The starting design is an antibody Fv directed at a carrier domain-containing protein from Flavobacteriaceae.

Target: MQTETDTKTKVKNYIIESTFDDVEKIKDDTLIFEEGILDSMGLLFLIEFLQEEFNLTTSDEELVVENFQSINNIIAFIESKM

Starting design: VH: QVQLQESGPGLVKPSETLSLTCTVSGFSLGGRAYHWVRQAPGKGLEWLGVIIYTGITVYNTPFTSRLTISVDTSKNQFSLKLSSVTAADTAVYYCARSLDSALGHWGQGTLVTVSS VL: EIVLTQSPDFQSVTPKEKVTITCRASQSVRIFLHWYQQKPDQSPKLLIKHKTKLLSGIPSRFSGSGSGTDFTLTINSLEAEDAATYYCQQTYSFPVTFGQGTKLEIK

Predicted starting complex, target first:
């Protein structure tokens, strides 16, 4: 069973590796899309990562920035699909 | 040098399926997003949808029931199918490749006319 | 859905003049606002990405500015070859949207 801390570590590492921003700038509540760290194309690649890493599926209605706006939001989304 | 080329029938009958292919040369498909955009004669640009090389798609809302975008990475191609077409679907259809989310490379466009 | 409204829809312009085209977004698109030029019977061409970043090969008389919801494309000292239709586009949120276009013609 995957723990919340393990999930958070995987997600945070992906976000850091996907950007050139300073690692110290990205907190659990950082608004990734609002702050321009990722855009809607970045969302598609993030969804690919989440589906592969956590064996999830997503619907078109779920492909909205609000579900993925922060690391905290992403974790909540993953947990809702488990 | 990147080139995108649309291909497919230029004439489609009402109620049938419009089918187009975009062939990408000079690059592999990976790491980029690929878009379909259309432009009715004398009108503005209308975004249809996007696909990434793994097959994840997003469609513009009016088209979700009729549009399918797919990718064939072995042929360096992505495709559009639009079902149940009407005269309102007459347009020039463009494929485009992303550059930092903007559409950096465009095909030359292909006119598709929906007529009996 | 984010609506982009361009102004003006049409402008008749004299060579050497400064031309300003605006794009207003219905909500913030952060930096993800892009500008395209389309000449008759041609594909659109990307001029500026991310509000202000001029693409290689685009003349320096083109520039972009703005923030969040209000963006401007400027052509300093218009040339005859700049007669075209210009579109803004946002890629911040799906669906991707374009402005309605601004047509520039030479007087």
């Amino acid at each position: 069973m995957q723990t919340e801390t393990d999930t958070k570590t995987k997600v945070k590492n992906y976000i850091i590796e996907s950007t050139f921003d300073d690692v110290e700038k990205i907190k659990d509540d950082t608004l990734i899309f609002e702050e321009g760290i990722l855009d809607s194309m970045g969302l598609l690649f993030l969804i690919e990562f989440l589906q592969e890493e956590f064996n999830l599926t997503t619907s078109d209605e779920e492909l909205v920035v609000e579900n993925f706006q922060s690391i905290n939001n992403i974790i909540a989304f993953i947990e809702s699909k488990m | 040098q990147v080139q995108l080329q649309e291909s497919g029938p230029g004439l489609v009958k009402p109620s049938e399926t419009l089918s187009l292919t975009c062939t990408v040369s000079g690059f592999s498909l990976g790491g980029r997003a690929y878009h379909w955009v259309r432009q009715a004669p004398g009108k503005g640009l209308e975004w249809l949808g996007v696909i990434i090389y793994t097959g994840i798609t997003v469609y513009n809302t009016p088209f979700t029931s009729r549009l399918t975008i797919s990718v064939d990475t072995s042929k360096n191609q992505f495709s559009l199918k639009l079902s149940s077409v009407t005269a309102a679907d007459t347009a020039v259809y463009y494929c485009a490749r992303s550059l930092d989310s903007a559409l950096g490379h465009w095909g030359q466009g292909t006119l598709v006319t929906v007529s009996s | 859905e984010i609506v982009l409204t361009q102004s003006p829809d049409f402008q008749s312009v004299t060579p050497k003049e400064k031309v300003t085209i605006t794009c207003r977004a219905s909500q913030s698109v952060r930096i993800f606002l892009h500008w395209y030029q389309q000449k008759p019977d041609q594909s659109p061409k990307l001029l500026i990405k991310h509000k202000t970043k001029l693409l290689s090969g685009i003349p320096s008389r083109f520039s972009g500015s703005g923030s969040g919801t209000d963006f401007t494309l400027t052509i300093n000292s218009l040339e005859a070859e700049d007669a075209a239709t210009y579109y803004c586009q946002q890629t911040y949120s799906f669906p991707v949207t374009f402005g309605q276009g601004t047509k520039l013609e030479i007087k």

The heavy chain (HC) rests its CDR-H2 against helical target residues Leu44, Phe45, Ile47 and Glu48, while the light chain (LC) covers much of the stretch from Phe33 to Met41. Numbering is sequential along each chain, and numbered residues without HC or LC belong to the target.

All structures and binding effects here come from computation, not experiment. Each variant is built on the best design so far, called the template.

## Variant 1

LC Arg30 forms a salt bridge with Glu34, and LC Phe94 touches Ser40, Met41 and Leu44. Does LC R30K+F94N weaken or strengthen the predicted association?

It weakens it greatly. No reliable pose emerges, and the effects of the two edits cannot be separated.

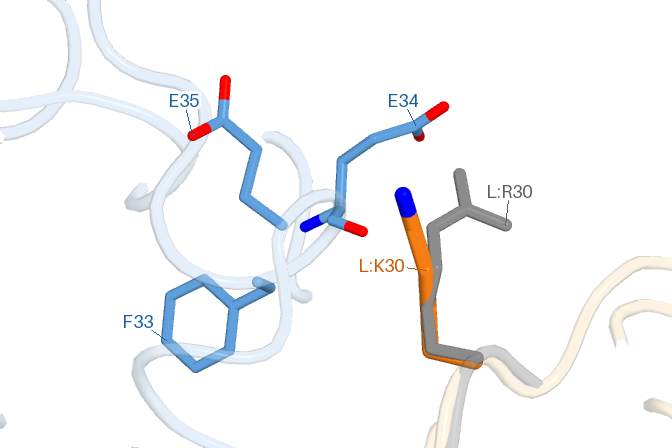
LC R30K, overlaid on the template's pose, with the old side chain gray, the new one orange and target Phe33, Glu34 and Glu35 blue. Each close-up shows one of several predicted models, with close polar atoms joined by dashes; some don't hold up in repeat predictions, and the text doesn't count them.

## Variant 2

HC Ile52 lies against Leu44, Phe45 and Glu48. True or false: HC I52W would outperform the template in modelled binding?

False, it would fall far short. The Fv finds no convincing placement, perhaps because tryptophan is too bulky to fit against this helix.

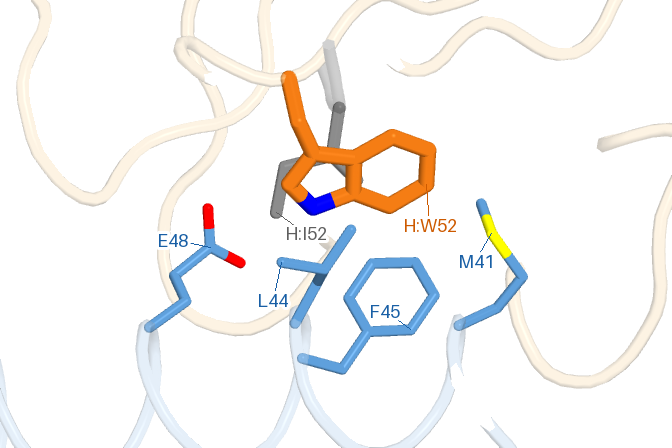
HC I52W with target Met41, Leu44, Phe45 and Glu48.

## Variant 3

Besides its salt bridge, LC Arg30 hydrogen-bonds to the Glu34 backbone. Does LC R30N bring about stronger predicted binding?

Yes, and this becomes the template. Asparagine keeps the backbone bond and touches Gly36, the pose shifts, and LC Thr91 gains a hydrogen bond to Asp39. The new fit apparently outweighs the lost salt bridge.

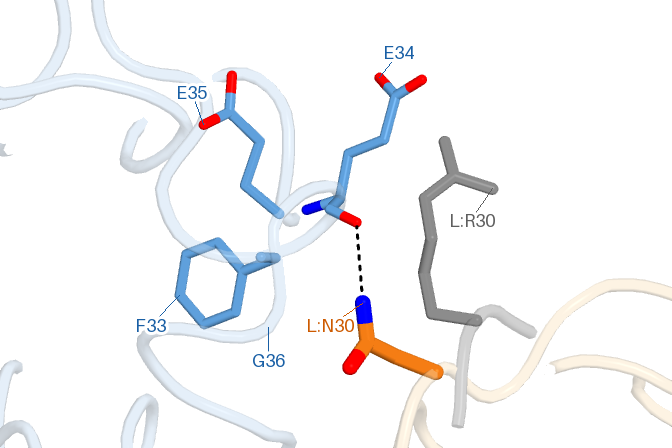
LC R30N with target Phe33 through Gly36.

## Variant 4

HC Ser101 hydrogen-bonds to Asp39 and touches Met41, while LC Phe32 covers Gly36, Leu38 and Asp39. Does HC S101R + LC F32S weaken or strengthen the computed association?

It weakens it. The arginine gains contacts, including a salt bridge with Asp39, and the new serine hydrogen-bonds to that same residue. Losing the aromatic cover, along with some CDR-H2 packing against Phe45 and Glu48, may cost more than these bonds return.

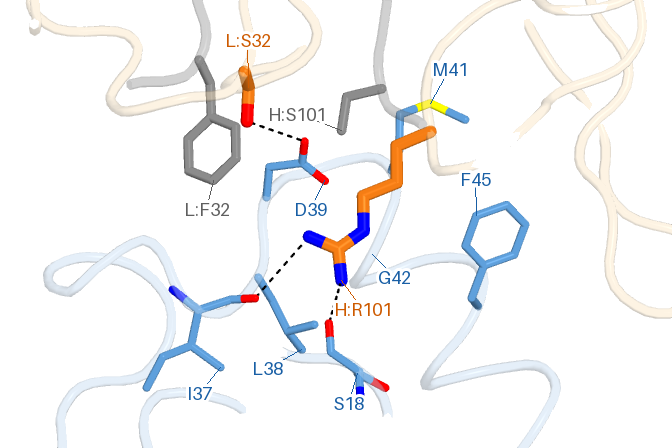
HC S101R + LC F32S with target Ser18, Ile37, Leu38, Asp39 and Met41.

## Variant 5

HC Thr54 touches Glu48, while LC Tyr92 rests on Phe33 and bonds to the Glu34 and Ser40 backbones. True or false: HC T54S + LC Y92F would beat the template in predicted binding?

True, and both edits are kept. Serine adds hydrogen bonds to Glu48 through its side chain and backbone. Phenylalanine gives up the Glu34 bond but retains the other contacts. The Glu48 bonds plausibly help, though neither edit is tested alone.

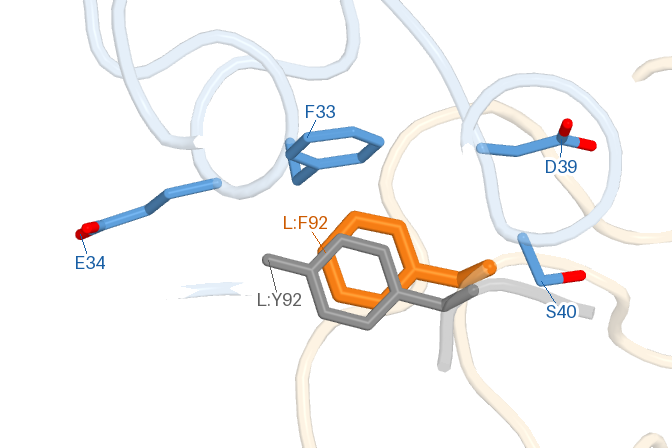
LC Y92F with target Phe33, Glu34, Asp39 and Ser40.

## Variant 6

HC Gly31 grazes Phe45, and HC Asp100 has no lasting target contact. Does HC G31S+D100N bring about stronger modelled binding?

No, it weakens sharply. Serine still only grazes Phe45, and asparagine reaches Phe20. These contacts do not explain the loss.

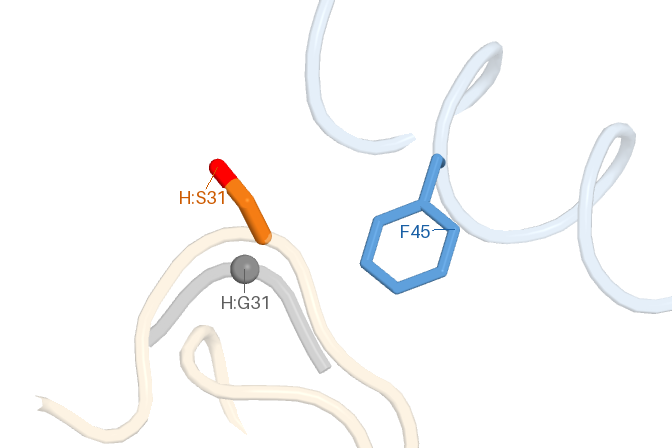
HC G31S with target Phe45.

## Variant 7

HC Ser98 scarcely reaches Met41, and LC Asn30 sits against Gly36. Does HC S98W + LC N30K weaken or strengthen the predicted association?

It strengthens it, and both edits join the template. Tryptophan lies against Met41 and Phase-matched contacts shift nearby: it also reaches Phe45, while HC Ser101 loses its Asp39 bond. Lysine touches Glu35 and Gly36. Either added hydrophobic packing or a positive charge near acidic residues could account for the gain.

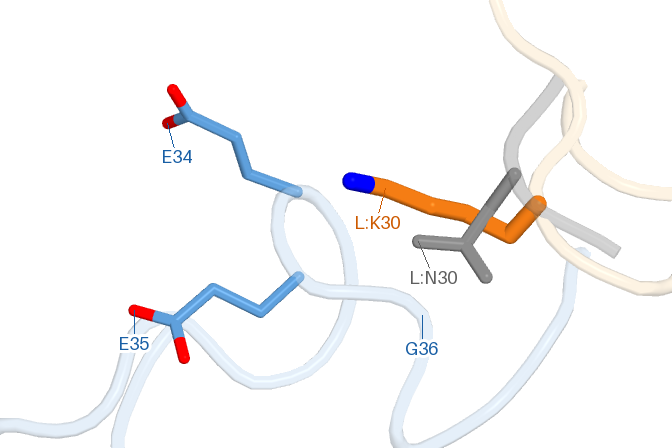
LC N30K with target Glu34, Glu35 and Gly36.

## Variant 8

HC Ile56 touches Ile47, and LC Phe94 still covers Ser40, Met41 and Leu44. True or false: HC I56W + LC F94Q would outperform the template in computed binding?

False, it would do far worse, with no dependable pose. Crowding near Ile47, the loss of the phenyl ring, or both could be responsible.

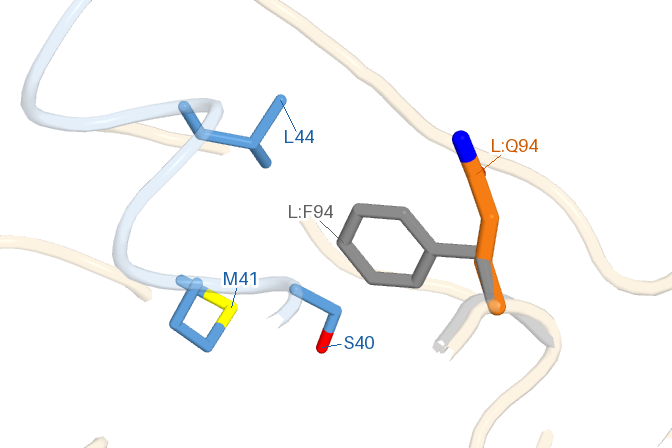
LC F94Q, overlaid on the template's pose, with target Ser40, Met41 and Leu44.

## Variant 9

LC F94G changes only the residue facing Ser40, Met41 and Leu44. Does it bring about stronger predicted binding?

No, binding is expected to weaken greatly, and the pose becomes uncertain. This single edit suggests that the ring is an anchor, whose removal could also explain variants 1 and 8.

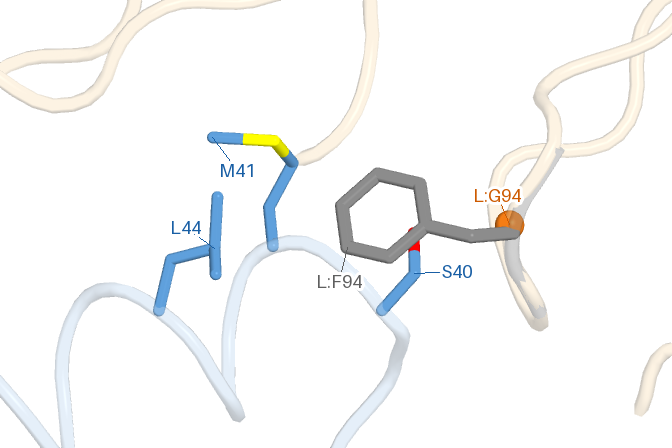
LC F94G, overlaid on the template's pose, with target Ser40, Met41 and Leu44.

## Variant 10

HC Val50 contacts Met41, and HC Ile56 contacts Ile47. Does HC V50Y+I56Q weaken or strengthen the modelled association?

It weakens it severely. The Fv sits differently, with tyrosine on Met41 and glutamine making no stable contact. Compact hydrophobic side chains probably suit this surface better.

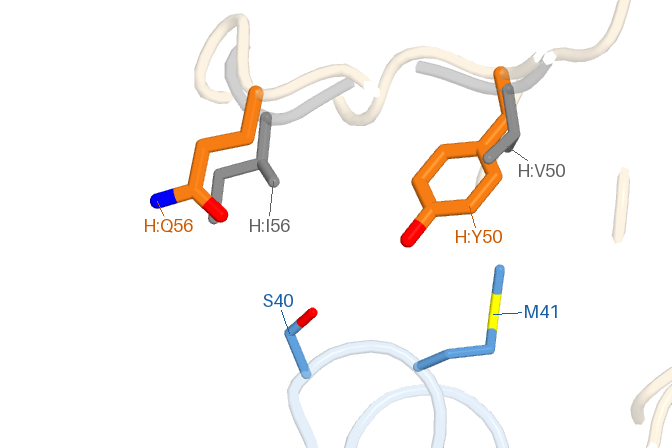
HC V50Y+I56Q, with the template overlaid on the new pose, beside target Ser40 and Met41.

## Variant 11

HC Arg32 touches Phe45 and forms a salt bridge with Glu48, to which HC Ser54 hydrogen-bonds. True or false: HC R32Y+S54T would surpass the template in predicted binding?

False, it would trail far behind, without a trustworthy pose. Both edits alter partners of Glu48. Earlier templates accommodate the threonine, so losing the arginine is the likelier cause, though this is unproven.

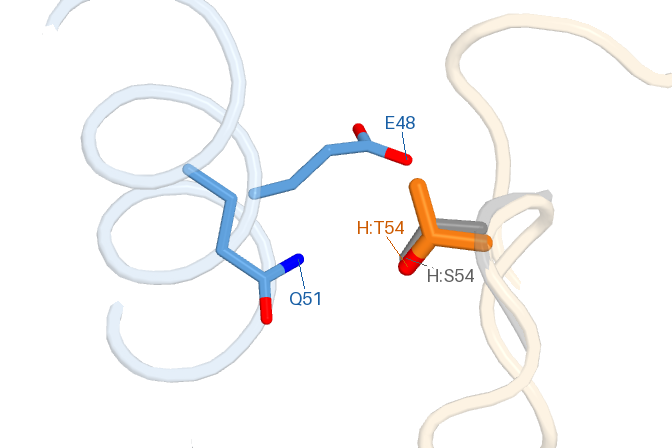
HC S54T, overlaid on the template's pose, with target Glu48 and Gln51.

## Variant 12

LC Phe92 touches Phe33 and Glu34 and shares a backbone bond with Ser40, while LC Phe94 spans Ser40, Met41 and Leu44. Does LC F92G+F94L bring about stronger computed binding?

No, it drops steeply. Glycine merely brushes Ser40, and leucine keeps Ser40 but misses Met41 and Leu44. The lost aromatic packing is a likely reason.

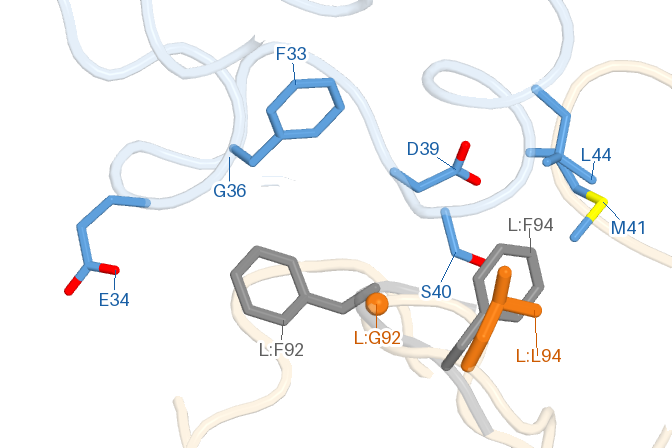
LC F92G+F94L with target Phe33, Glu34, Ser40, Met41 and Leu44.

## Variant 13

LC Phe32 covers Gly36, Leu38 and Asp39, and LC Thr91 hydrogen-bonds to Asp39 and Ser40. Does LC F32S+T91Y weaken or strengthen the predicted association?

It weakens it greatly. Serine hardly reaches Asp39, and tyrosine keeps the backbone bonds to Ser40 but only leans on Asp39. LC Phe92 also loses Phe33 and Glu34, suggesting a poorer fit around this target loop.

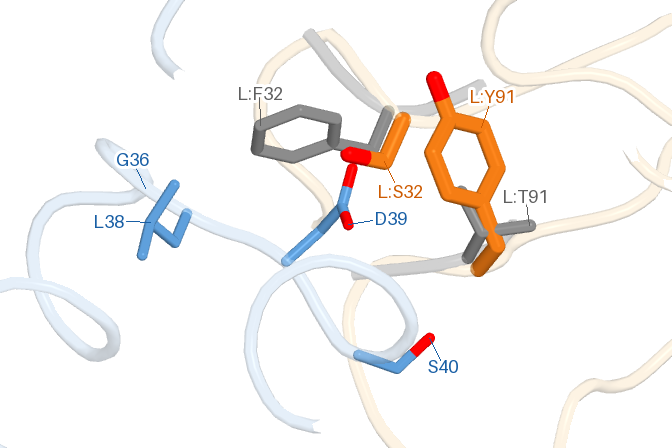
LC F32S+T91Y with target Gly36, Leu38, Asp39 and Ser40.

## Variant 14

HC Trp98 rests on Met41 and Phe45. True or false: HC W98S would outperform the template in modelled binding?

False, the two would roughly tie, so tryptophan stays. Serine makes no consistent contact, but others appear and may compensate, including HC His35 against Met41. This points to LC N30K as the likelier source of the gain in variant 7.

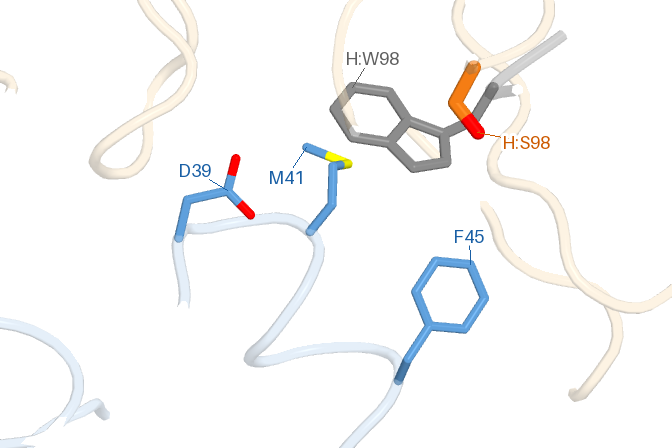
HC W98S with target Asp39, Met41 and Phe45.

## Variant 15

LC Thr91 bonds to Asp39 through its hydroxyl and to Ser40 through its backbone. Does LC T91R bring about stronger predicted binding?

No, it weakens sharply. Arginine forms a salt bridge with Asp39 and keeps the Ser40 bonds, but HC Ser54 loses its Glu48 bonds and HC Trp98 leaves Met41. The longer side chain may push the heavy chain out of position.

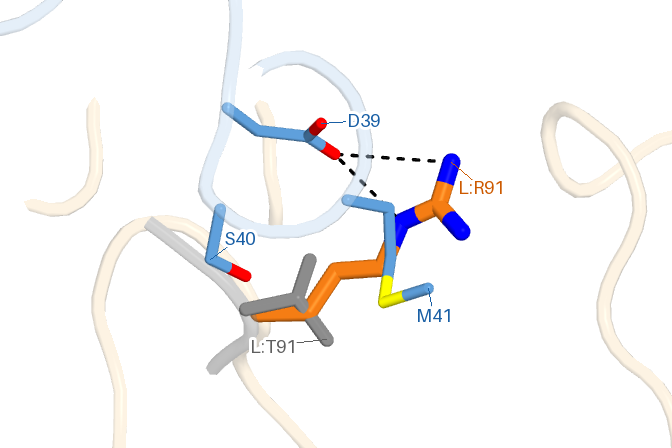
LC T91R with target Asp39, Ser40 and Met41.

## What the target wants

The best design overall is variant 7, predicted to bind far better than the start and with a confidently modelled interface. It carries HC T54S+S98W and LC R30K+Y92F.

Final design: VH: QVQLQESGPGLVKPSETLSLTCTVSGFSLGGRAYHWVRQAPGKGLEWLGVIIYSGITVYNTPFTSRLTISVDTSKNQFSLKLSSVTAADTAVYYCARWLDSALGHWGQGTLVTVSS VL: EIVLTQSPDFQSVTPKEKVTITCRASQSVKIFLHWYQQKPDQSPKLLIKHKTKLLSGIPSRFSGSGSGTDFTLTINSLEAEDAATYYCQQTFSFPVTFGQGTKLEIK

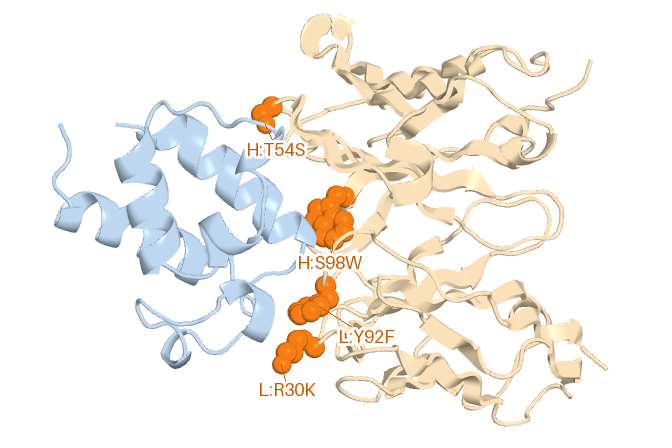
The final complex, with the target pale blue, the binder pale orange and side chains that differ from the start as orange spheres.

The predictions favor phenylalanine at LC 94, over Ser40, Met41 and Leu44, and a small hydroxyl-bearing threonine at LC 91, beside Asp39. Paired edits suggest keeping aromatic rings at LC 32 and LC 92, and offering Glu48 both HC Arg32 and HC Ser54. Compact hydrophobic residues appear to suit HC 50, HC 52 and HC 56. Lysine seems preferred at LC 30, while HC 98 accepts either serine or tryptophan.

They disfavor extra bulk at HC 52 or LC 91, stripping away the light chain's contacting rings, and gaining a salt bridge with Asp39 at the expense of contacts along the helix.